Engineer: The target is phosphopantetheine adenylyltransferase from a Thermoprotei archaeon. The site spans several strands, an adjoining helix and nearby loops, and the binder is a nanobody.

Target: MFKKVCLGGTFSIFHKGHKKLLLKASQLSRRLIVGVTSDEYAKSLRKCHPVEAFEKRVEKIKKFLETLQVSFKIVKLHDPYGPAVYDEELEAIVVSSETLPTALKINQVRRKKGLRPLTIYVVEWVLAENGLRYSSTAIWRGLVATS

Starting nanobody: EVQLVESGGGLVQPGGSLRLSCAASGRTFSISEMAWFRQAPGQEREFVAGINLRSGSTLYADSVRGRFTNSRDNSKNTLYLQMNSLRAEDTAVYYCAAIVGIIGGGYEDEDFFDYWGQGTLVTVSS

Co-folded model of the target and the binder:
């Protein structure tokens, strides 16, 4: 098991793909750092769906994480990196294909600071019965259900 | 920003009592948990006692359970540690620490604490 594992995202609209990421992280470590974008930073990302208020997003994440038998800290992100670029005890990061480029950039910054690169775990898409992947945009457009 | 200042340390005989205070200032409304840690010379810092500021729930290290009590005043800006039945093994620098934000589990894990005081020395000696 890794000493400490991180992942990050907007987590709105919260869906099975997000749950798979959090579950994978909980299988890699008992200590998780979960970065959640601030309302302001999330707006700057120009998402193709509405984004719930930070507090509501965090409450959904917290409720799910409490079922996973892990210790966790939820950190507000004002940038794509958060503690991932300075926390020496982090050993791995869990990403989707969409967030993989951010993890690669994080490792570039960590290297410049003399920190060990994070081991990157890429989690595969979760597909709905209609063959579409779960995503916040697909849910917003009514193409897949939230559950 | 949060600032934490400990006070109340000193020299006490075995079996004696002390009361430590931790005054919090700055953006104290954001604090979700406060705790005491201690570090004896040449040893790793260890958890002593914690309190969740929203629920009032407390947690104690086994070595101090029944002897130490966390409490806070009505203002919620000051944390107290009542230390009774002190032993030579309780000699250490005592640190106040605070968590800002949301956690689940890890209440004893110093890595999760964002702000730390400078410490107050407690010496238990005859």
């Amino acid at each position: 098991m890794f000493k400490k594992v991180c992942l990050g995202g907007t987590f709105s609209i919260f869906h099975k793909g997000h749950k798979k990421l959090l579950l994978k992280a909980s299988q890699l470590s008992r200590r998780l750092i979960v970065g959640v974008t601030s309302d302001e930073y999330a707006k700057s990302l120009r998402k193709c769906h509405p984004v719930e208020a930070f507090e509501k997003r965090v409450e959904k994440i917290k409720k799910f994480l409490e079922t996973l038998q892990v210790s966790f800290k939820i950190v507000k992100l004002h940038d794509p990196y958060g503690p991932a670029v300075y926390d020496e005890e982090l050993e791995a990061i869990v990403v989707s294909s969409e967030t993989l480029p951010t993890a690669l950039k994080i490792n570039q910054v960590r290297r410049k600071k003399g920190l060990r690169p994070l081991t990157i775990y890429v989690v595969e898409w979760v597909l709905a019965e209609n063959g579409l992947r779960y995503s916040s945009t697909a849910i917003w457009r009514g193409l897949v259900a939230t559950s | 920003e949060v600032q934490l200042v400990e006070s109340g340390g000193g020299l006490v005989q075995p079996g004696g009592s002390l009361r430590l205070s931790c005054a919090a200032s700055g953006r104290t409304f954001s604090i979700s948990e406060m705790a005491w840690f201690r570090q004896a010379p040449g040893q790793e810092r260890e958890f002593v006692a914690g309190i969740n500021l929203r629920s009032g729930s407390t947690l104690y290290a086994d070595s101090v359970r029944g002897r130490f009590t966390n409490s806070r005043d009505n203002s919620k800006n000051t944390l107290y540690l009542q230390m009774n039945s002190l032993r030579a093994e309780d000699t250490a620098v005592y640190y106040c620490a605070a968590i800002v934000g949301i956690i689940g589990g890890g209440y004893e894990d110093e890595d999760f604490f964002d702000y730390w005081g400078q410490g107050t020395l407690v010496t238990v000696s005859s």

Analyst: Every structure and outcome here is a computed prediction, with no experimental check. Residues are numbered sequentially along each chain, without an antibody scheme, and each mutation is made on the best design so far.

Engineer: What does G104F do in the binder's CDR3?

Analyst: The design ranks far lower. Gly104 forms a backbone hydrogen bond with target Phe72, and with phenylalanine the nanobody cannot be placed reliably. Such a close approach between backbones may leave no room for a ring.

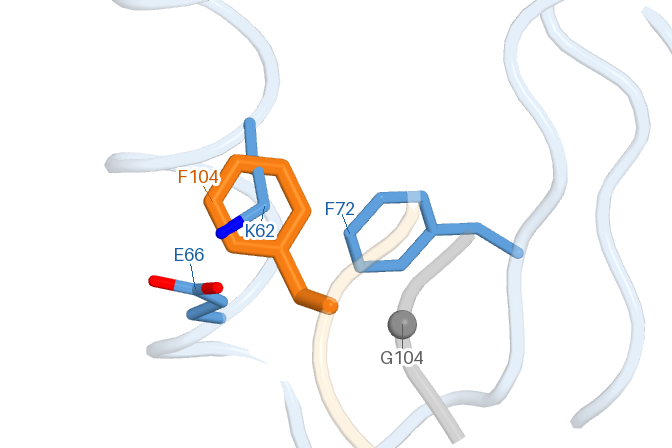
G104F overlaid on the earlier pose, with the old side chain gray, the new one orange, and target Lys62, Glu66 and Phe72 blue. In every panel, a dashed line is a polar contact in that particular model; the discussion ignores those that don't recur across predictions.

Engineer: And G105F, next door?

Analyst: It is predicted to be very harmful. Gly105 only grazes target Ser71, yet the mutant has no dependable pose. The loop may need glycine's small size or flexibility here.

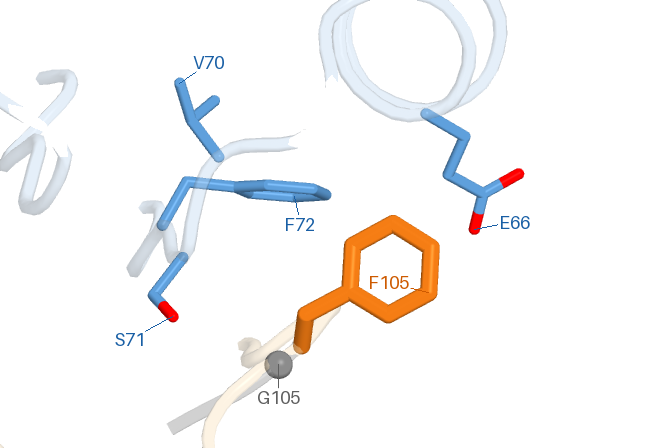
G105F with target Glu66, Val70, Ser71 and Phe72.

Engineer: What about D114L, later in CDR3?

Analyst: The modelled interface deteriorates sharply. Asp114 makes a salt bridge with target Lys73, which leucine cannot form. Losing that charge pair may be why the binding mode becomes uncertain.

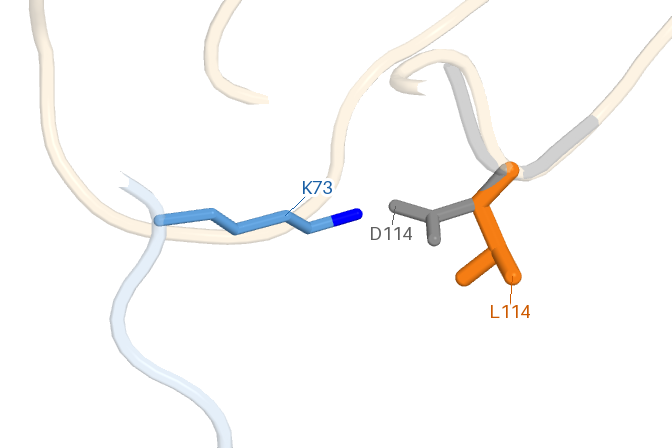
D114L overlaid on the earlier pose, with target Lys73.

Engineer: How does I102P fare in the same loop?

Analyst: It is predicted to bind far more weakly. Ile102 rests against Val58 and Lys62 on the target helix and shares a backbone hydrogen bond with target Ile74. The mutant has no convincing placement, perhaps because proline restricts the backbone and lacks an amide hydrogen.

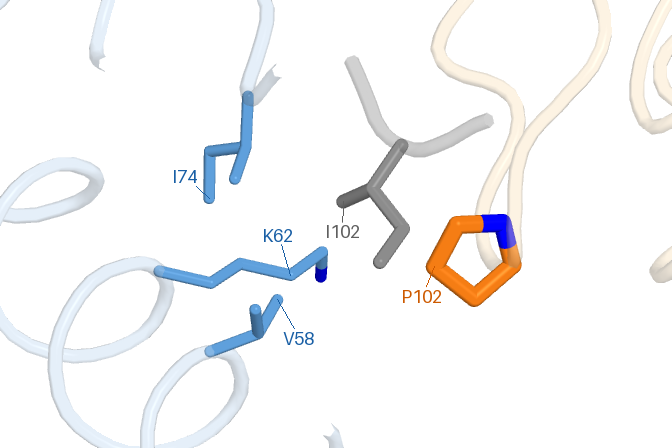
I102P overlaid on the earlier pose, with target Val58, Lys62 and Ile74.

Engineer: What happens with a polar side chain at binder position 104, G104Q?

Analyst: This ranks much lower. Glycine's backbone bond to target Phe72 gives way to an unresolved pose. Glutamine is flexible and polar, so the difficulty seems to extend beyond aromatic rings.

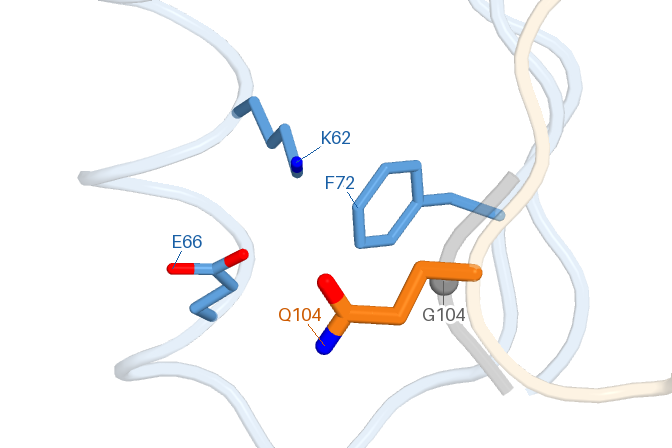
G104Q with target Lys62, Glu66 and Phe72.

Engineer: And F112Y, in CDR3?

Analyst: It is predicted to impair binding. Phe112 lies against target Ser71 and Phe72, and its backbone hydrogen-bonds to target Lys73. With tyrosine the pose is doubtful, possibly because the added hydroxyl is hard to accommodate there.

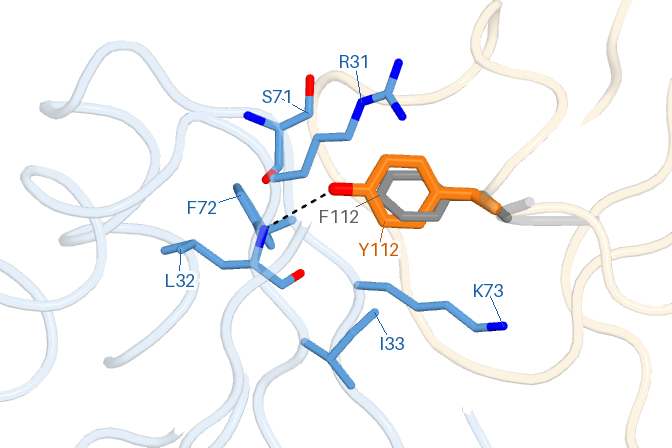
F112Y with target Arg31, Leu32, Ile33, Ser71, Phe72 and Lys73.

Engineer: What does E108D change?

Analyst: It is predicted to be harmless, with no gain, so Glu108 stays. Neither acid at this CDR3 position keeps a contact with the target, and shortening the side chain preserves its charge.

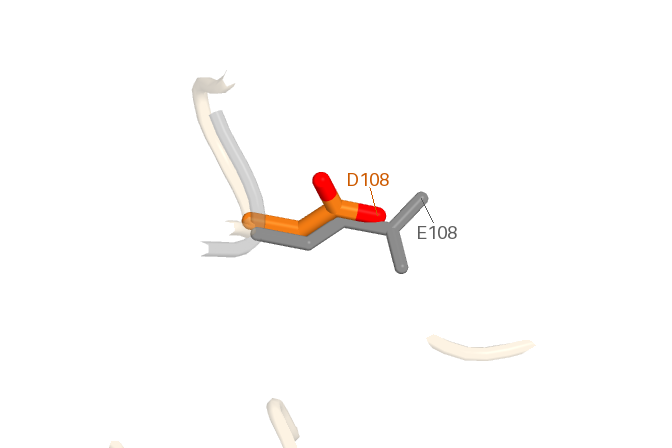
E108D, with no target residue near enough to draw.

Engineer: How about G104L?

Analyst: Predicted binding is much weaker. The leucine design has no trustworthy pose, whereas glycine pairs with the backbone of target Phe72. Aromatic, polar and aliphatic replacements all fare badly, suggesting a need for glycine's size or backbone angles.

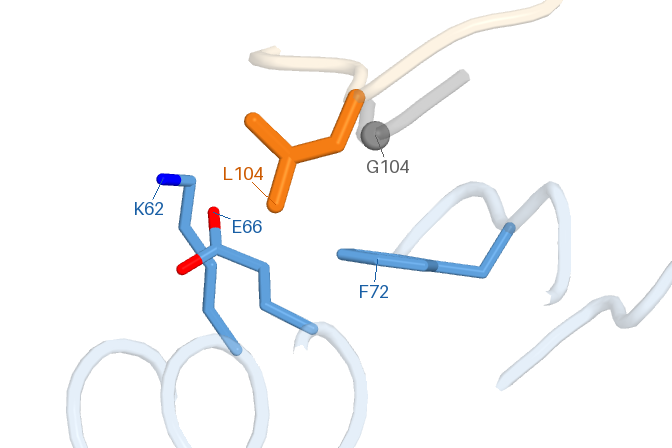
G104L overlaid on the earlier pose, with target Lys62, Glu66 and Phe72.

Engineer: And I102V?

Analyst: The design ranks about the same, and Ile102 is retained. Valine keeps the packing against target Val58 and Lys62 and the backbone bond to Ile74, which it also packs against. Either branched hydrophobic residue appears to fit.

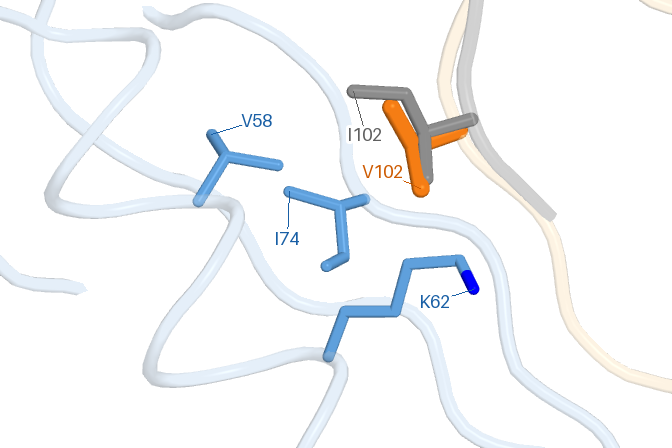
I102V with target Val58, Lys62 and Ile74.

Engineer: What comes of D111S, in CDR3?

Analyst: The modelled interface improves, making this the best design so far. Asp111 forms a salt bridge with target Arg31 but sits near the negative charge of target Glu89. Serine gives up the bridge and gains a backbone hydrogen bond to target Lys4. Binder Phe112 now leans on Arg31, while binder Ile103 loses its packing against target Lys73. Relief of repulsion plausibly outweighs the lost bridge.

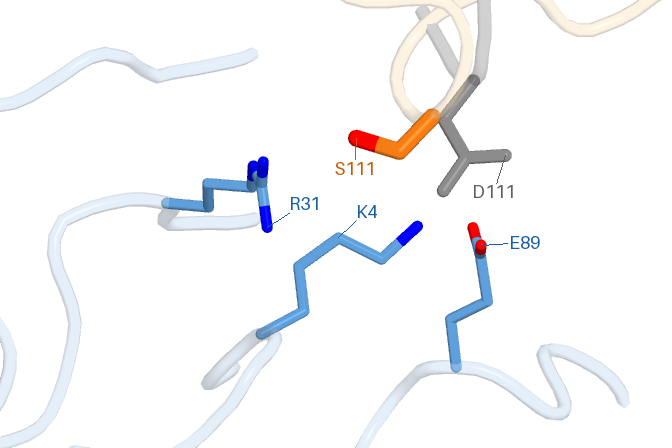
D111S with target Lys4, Arg31 and Glu89.

Engineer: With Ser111 carried forward, what does I103T do?

Analyst: It is predicted to be harmful. Ile103 in CDR3 only brushes target Lys62, Phe72 and Lys73, while threonine packs against Lys73. The contacts do not explain the decline.

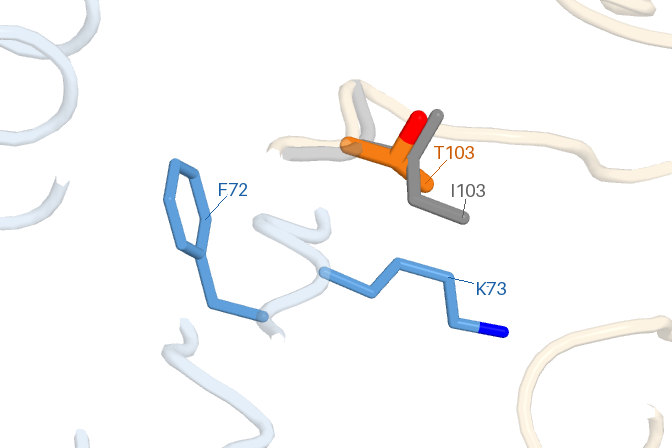
I103T with target Phe72 and Lys73.

Engineer: And V100P, near the start of CDR3?

Analyst: That design ranks far lower. Valine lightly touches target Lys73, and proline just reaches Lys73 and Val75. With so little change in contact, the cost may lie in how proline constrains the loop.

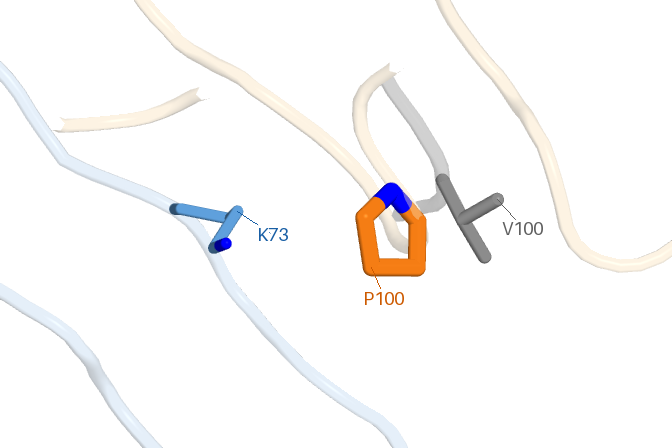
V100P with target Lys73.

Engineer: What about E33N, in CDR1?

Analyst: It is predicted to be helpful and joins D111S in the best design so far. Neither glutamate nor asparagine has a lasting target contact here. An indirect effect on charge or loop support is possible, but the contacts offer no explanation.

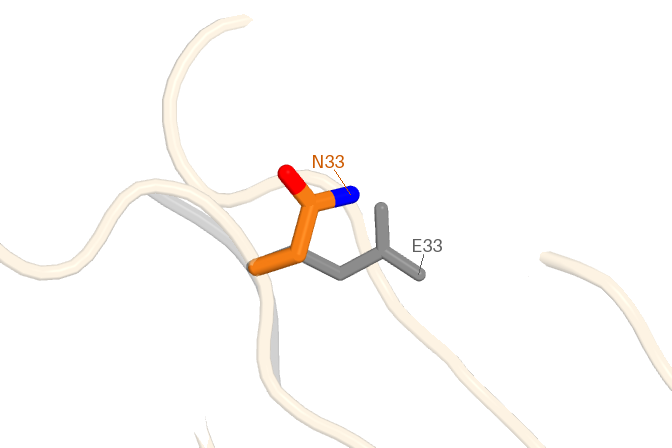
E33N, with no target residue near enough to draw.

Engineer: Back in CDR3, how does I99L fare?

Analyst: Predicted binding is essentially unchanged, so Ile99 stays. Leucine settles against target Lys73, which isoleucine only skims, but the closer contact brings no evident benefit.

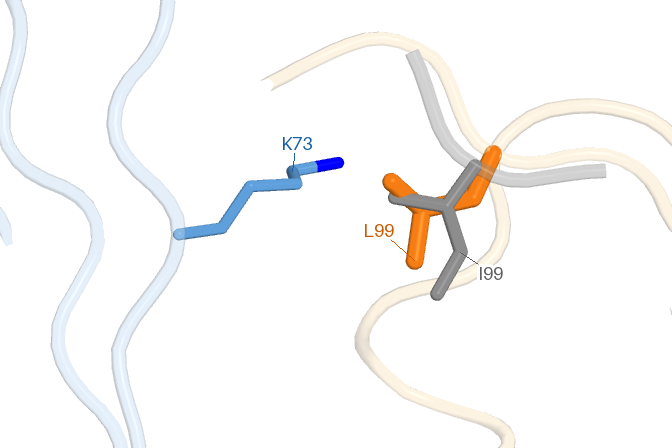
I99L with target Lys73.

Engineer: And I103V?

Analyst: It ranks lower. Valine packs against target Lys73, whereas isoleucine makes only glancing contact with Phe72 and Lys73. Threonine behaves similarly, so polarity alone is an unlikely cause. The longer isoleucine may help shape the loop.

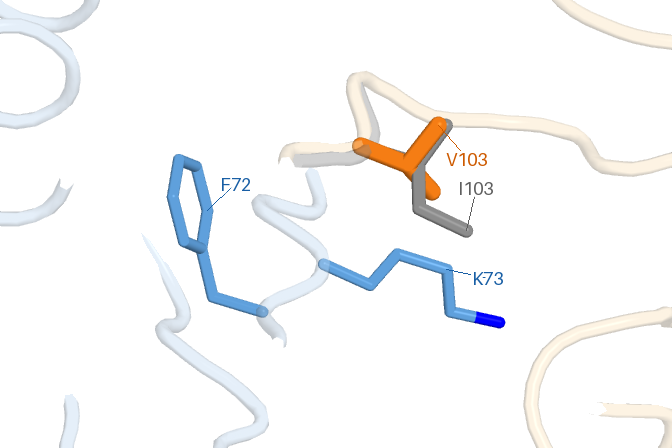
I103V with target Phe72 and Lys73.

Engineer: What does S111D do now that the binder carries Asn33?

Analyst: The modelled interface deteriorates greatly. Serine's backbone bond to target Lys4 is exchanged for the Arg31 salt bridge, with aspartate pressed against the like-charged Glu89. Binder Phe112 also loses packing against target Lys73. This supports the inference that an acid here costs more than its bridge returns.

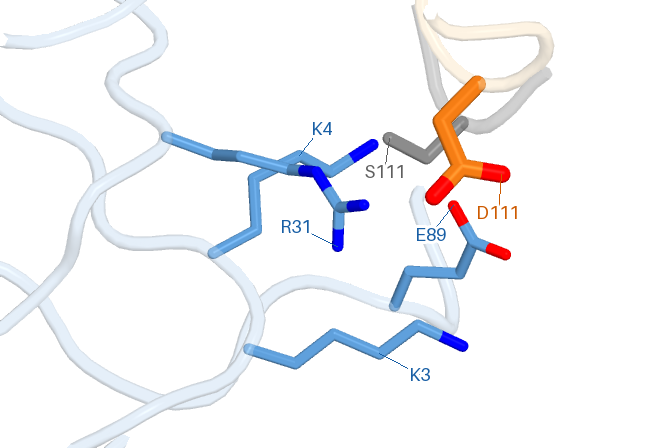
S111D with target Lys3, Lys4, Arg31 and Glu89.

Engineer: How about G105S?

Analyst: It is predicted to bind more weakly. Where glycine merely grazes target Ser71, serine hydrogen-bonds to the backbone of target Val70, and binder Ser111 gains a bond to target Glu89. However, binder Gly106 loses its backbone bond to Ser71. Taken with G105F, this suggests that even a small side chain disturbs the loop.

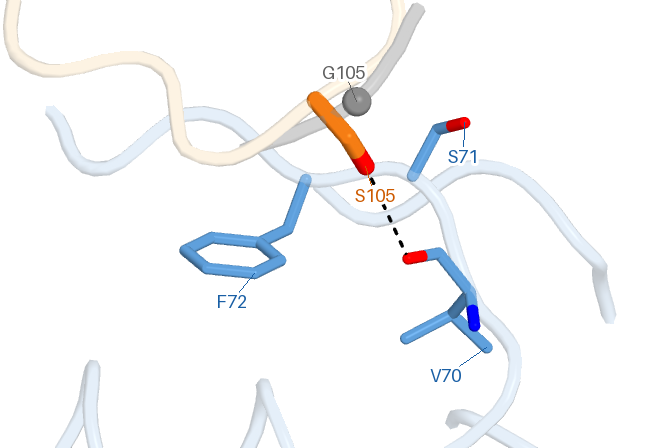
G105S with target Val70, Ser71 and Phe72.

Engineer: And Y107E, also in CDR3?

Analyst: It is predicted to improve binding and is kept. Neither tyrosine nor glutamate holds a steady target contact, but binder Ser111 gains a hydrogen bond to target Glu89, this time with the Gly106 bond intact. The benefit may come from a subtle adjustment of the loop.

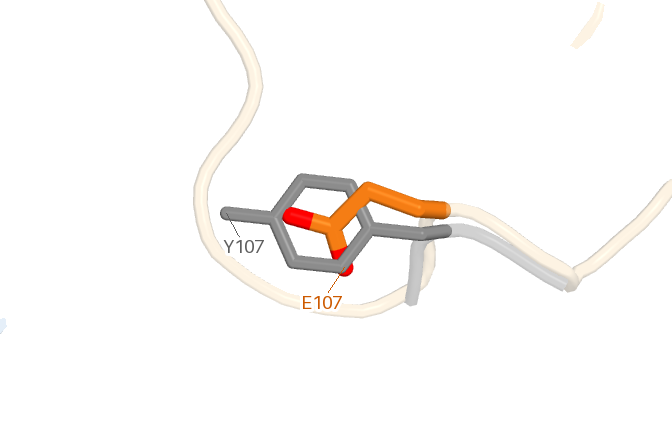
Y107E, with no target residue near enough to draw.

Engineer: Which design is best overall?

Analyst: It is E33N/Y107E/D111S, which ranks far higher than the start and has a confidently predicted interface.

Final nanobody: EVQLVESGGGLVQPGGSLRLSCAASGRTFSISNMAWFRQAPGQEREFVAGINLRSGSTLYADSVRGRFTNSRDNSKNTLYLQMNSLRAEDTAVYYCAAIVGIIGGGEEDESFFDYWGQGTLVTVSS

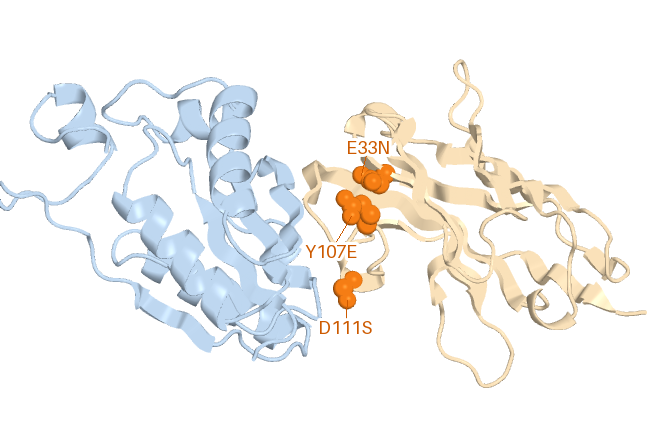
The final complex, with the target pale blue, the binder pale orange and the side chains of E33N/Y107E/D111S as orange spheres.

Engineer: What does this target want from a binder?

Analyst: The predictions favor a CDR3 whose backbone runs along the target strand, with binder Ile102, Gly104 and Gly106 hydrogen-bonded to target Ile74, Phe72 and Ser71, respectively. In the binder, they prefer glycine at 104 and 105, isoleucine at 103, and isoleucine or valine at 102 to meet the helix.

Binder Phe112 supplies an aromatic ring against target Arg31, Ile33 and the stretch from Ser71 to Lys73, with binder Ile99 also resting on Lys73. Binder Asp109 and Asp114 pair with target Arg31 and Lys73, while position 111, beside target Glu89, does better with neutral serine. Away from direct contact, the binder's Asn33 and Glu107 are favored for less certain reasons.

The predictions argue against an acid at binder position 111, proline at 100 or 102, a shorter side chain at 103, tyrosine at 112, leucine in place of Asp114, and added bulk at Gly104 or Gly105.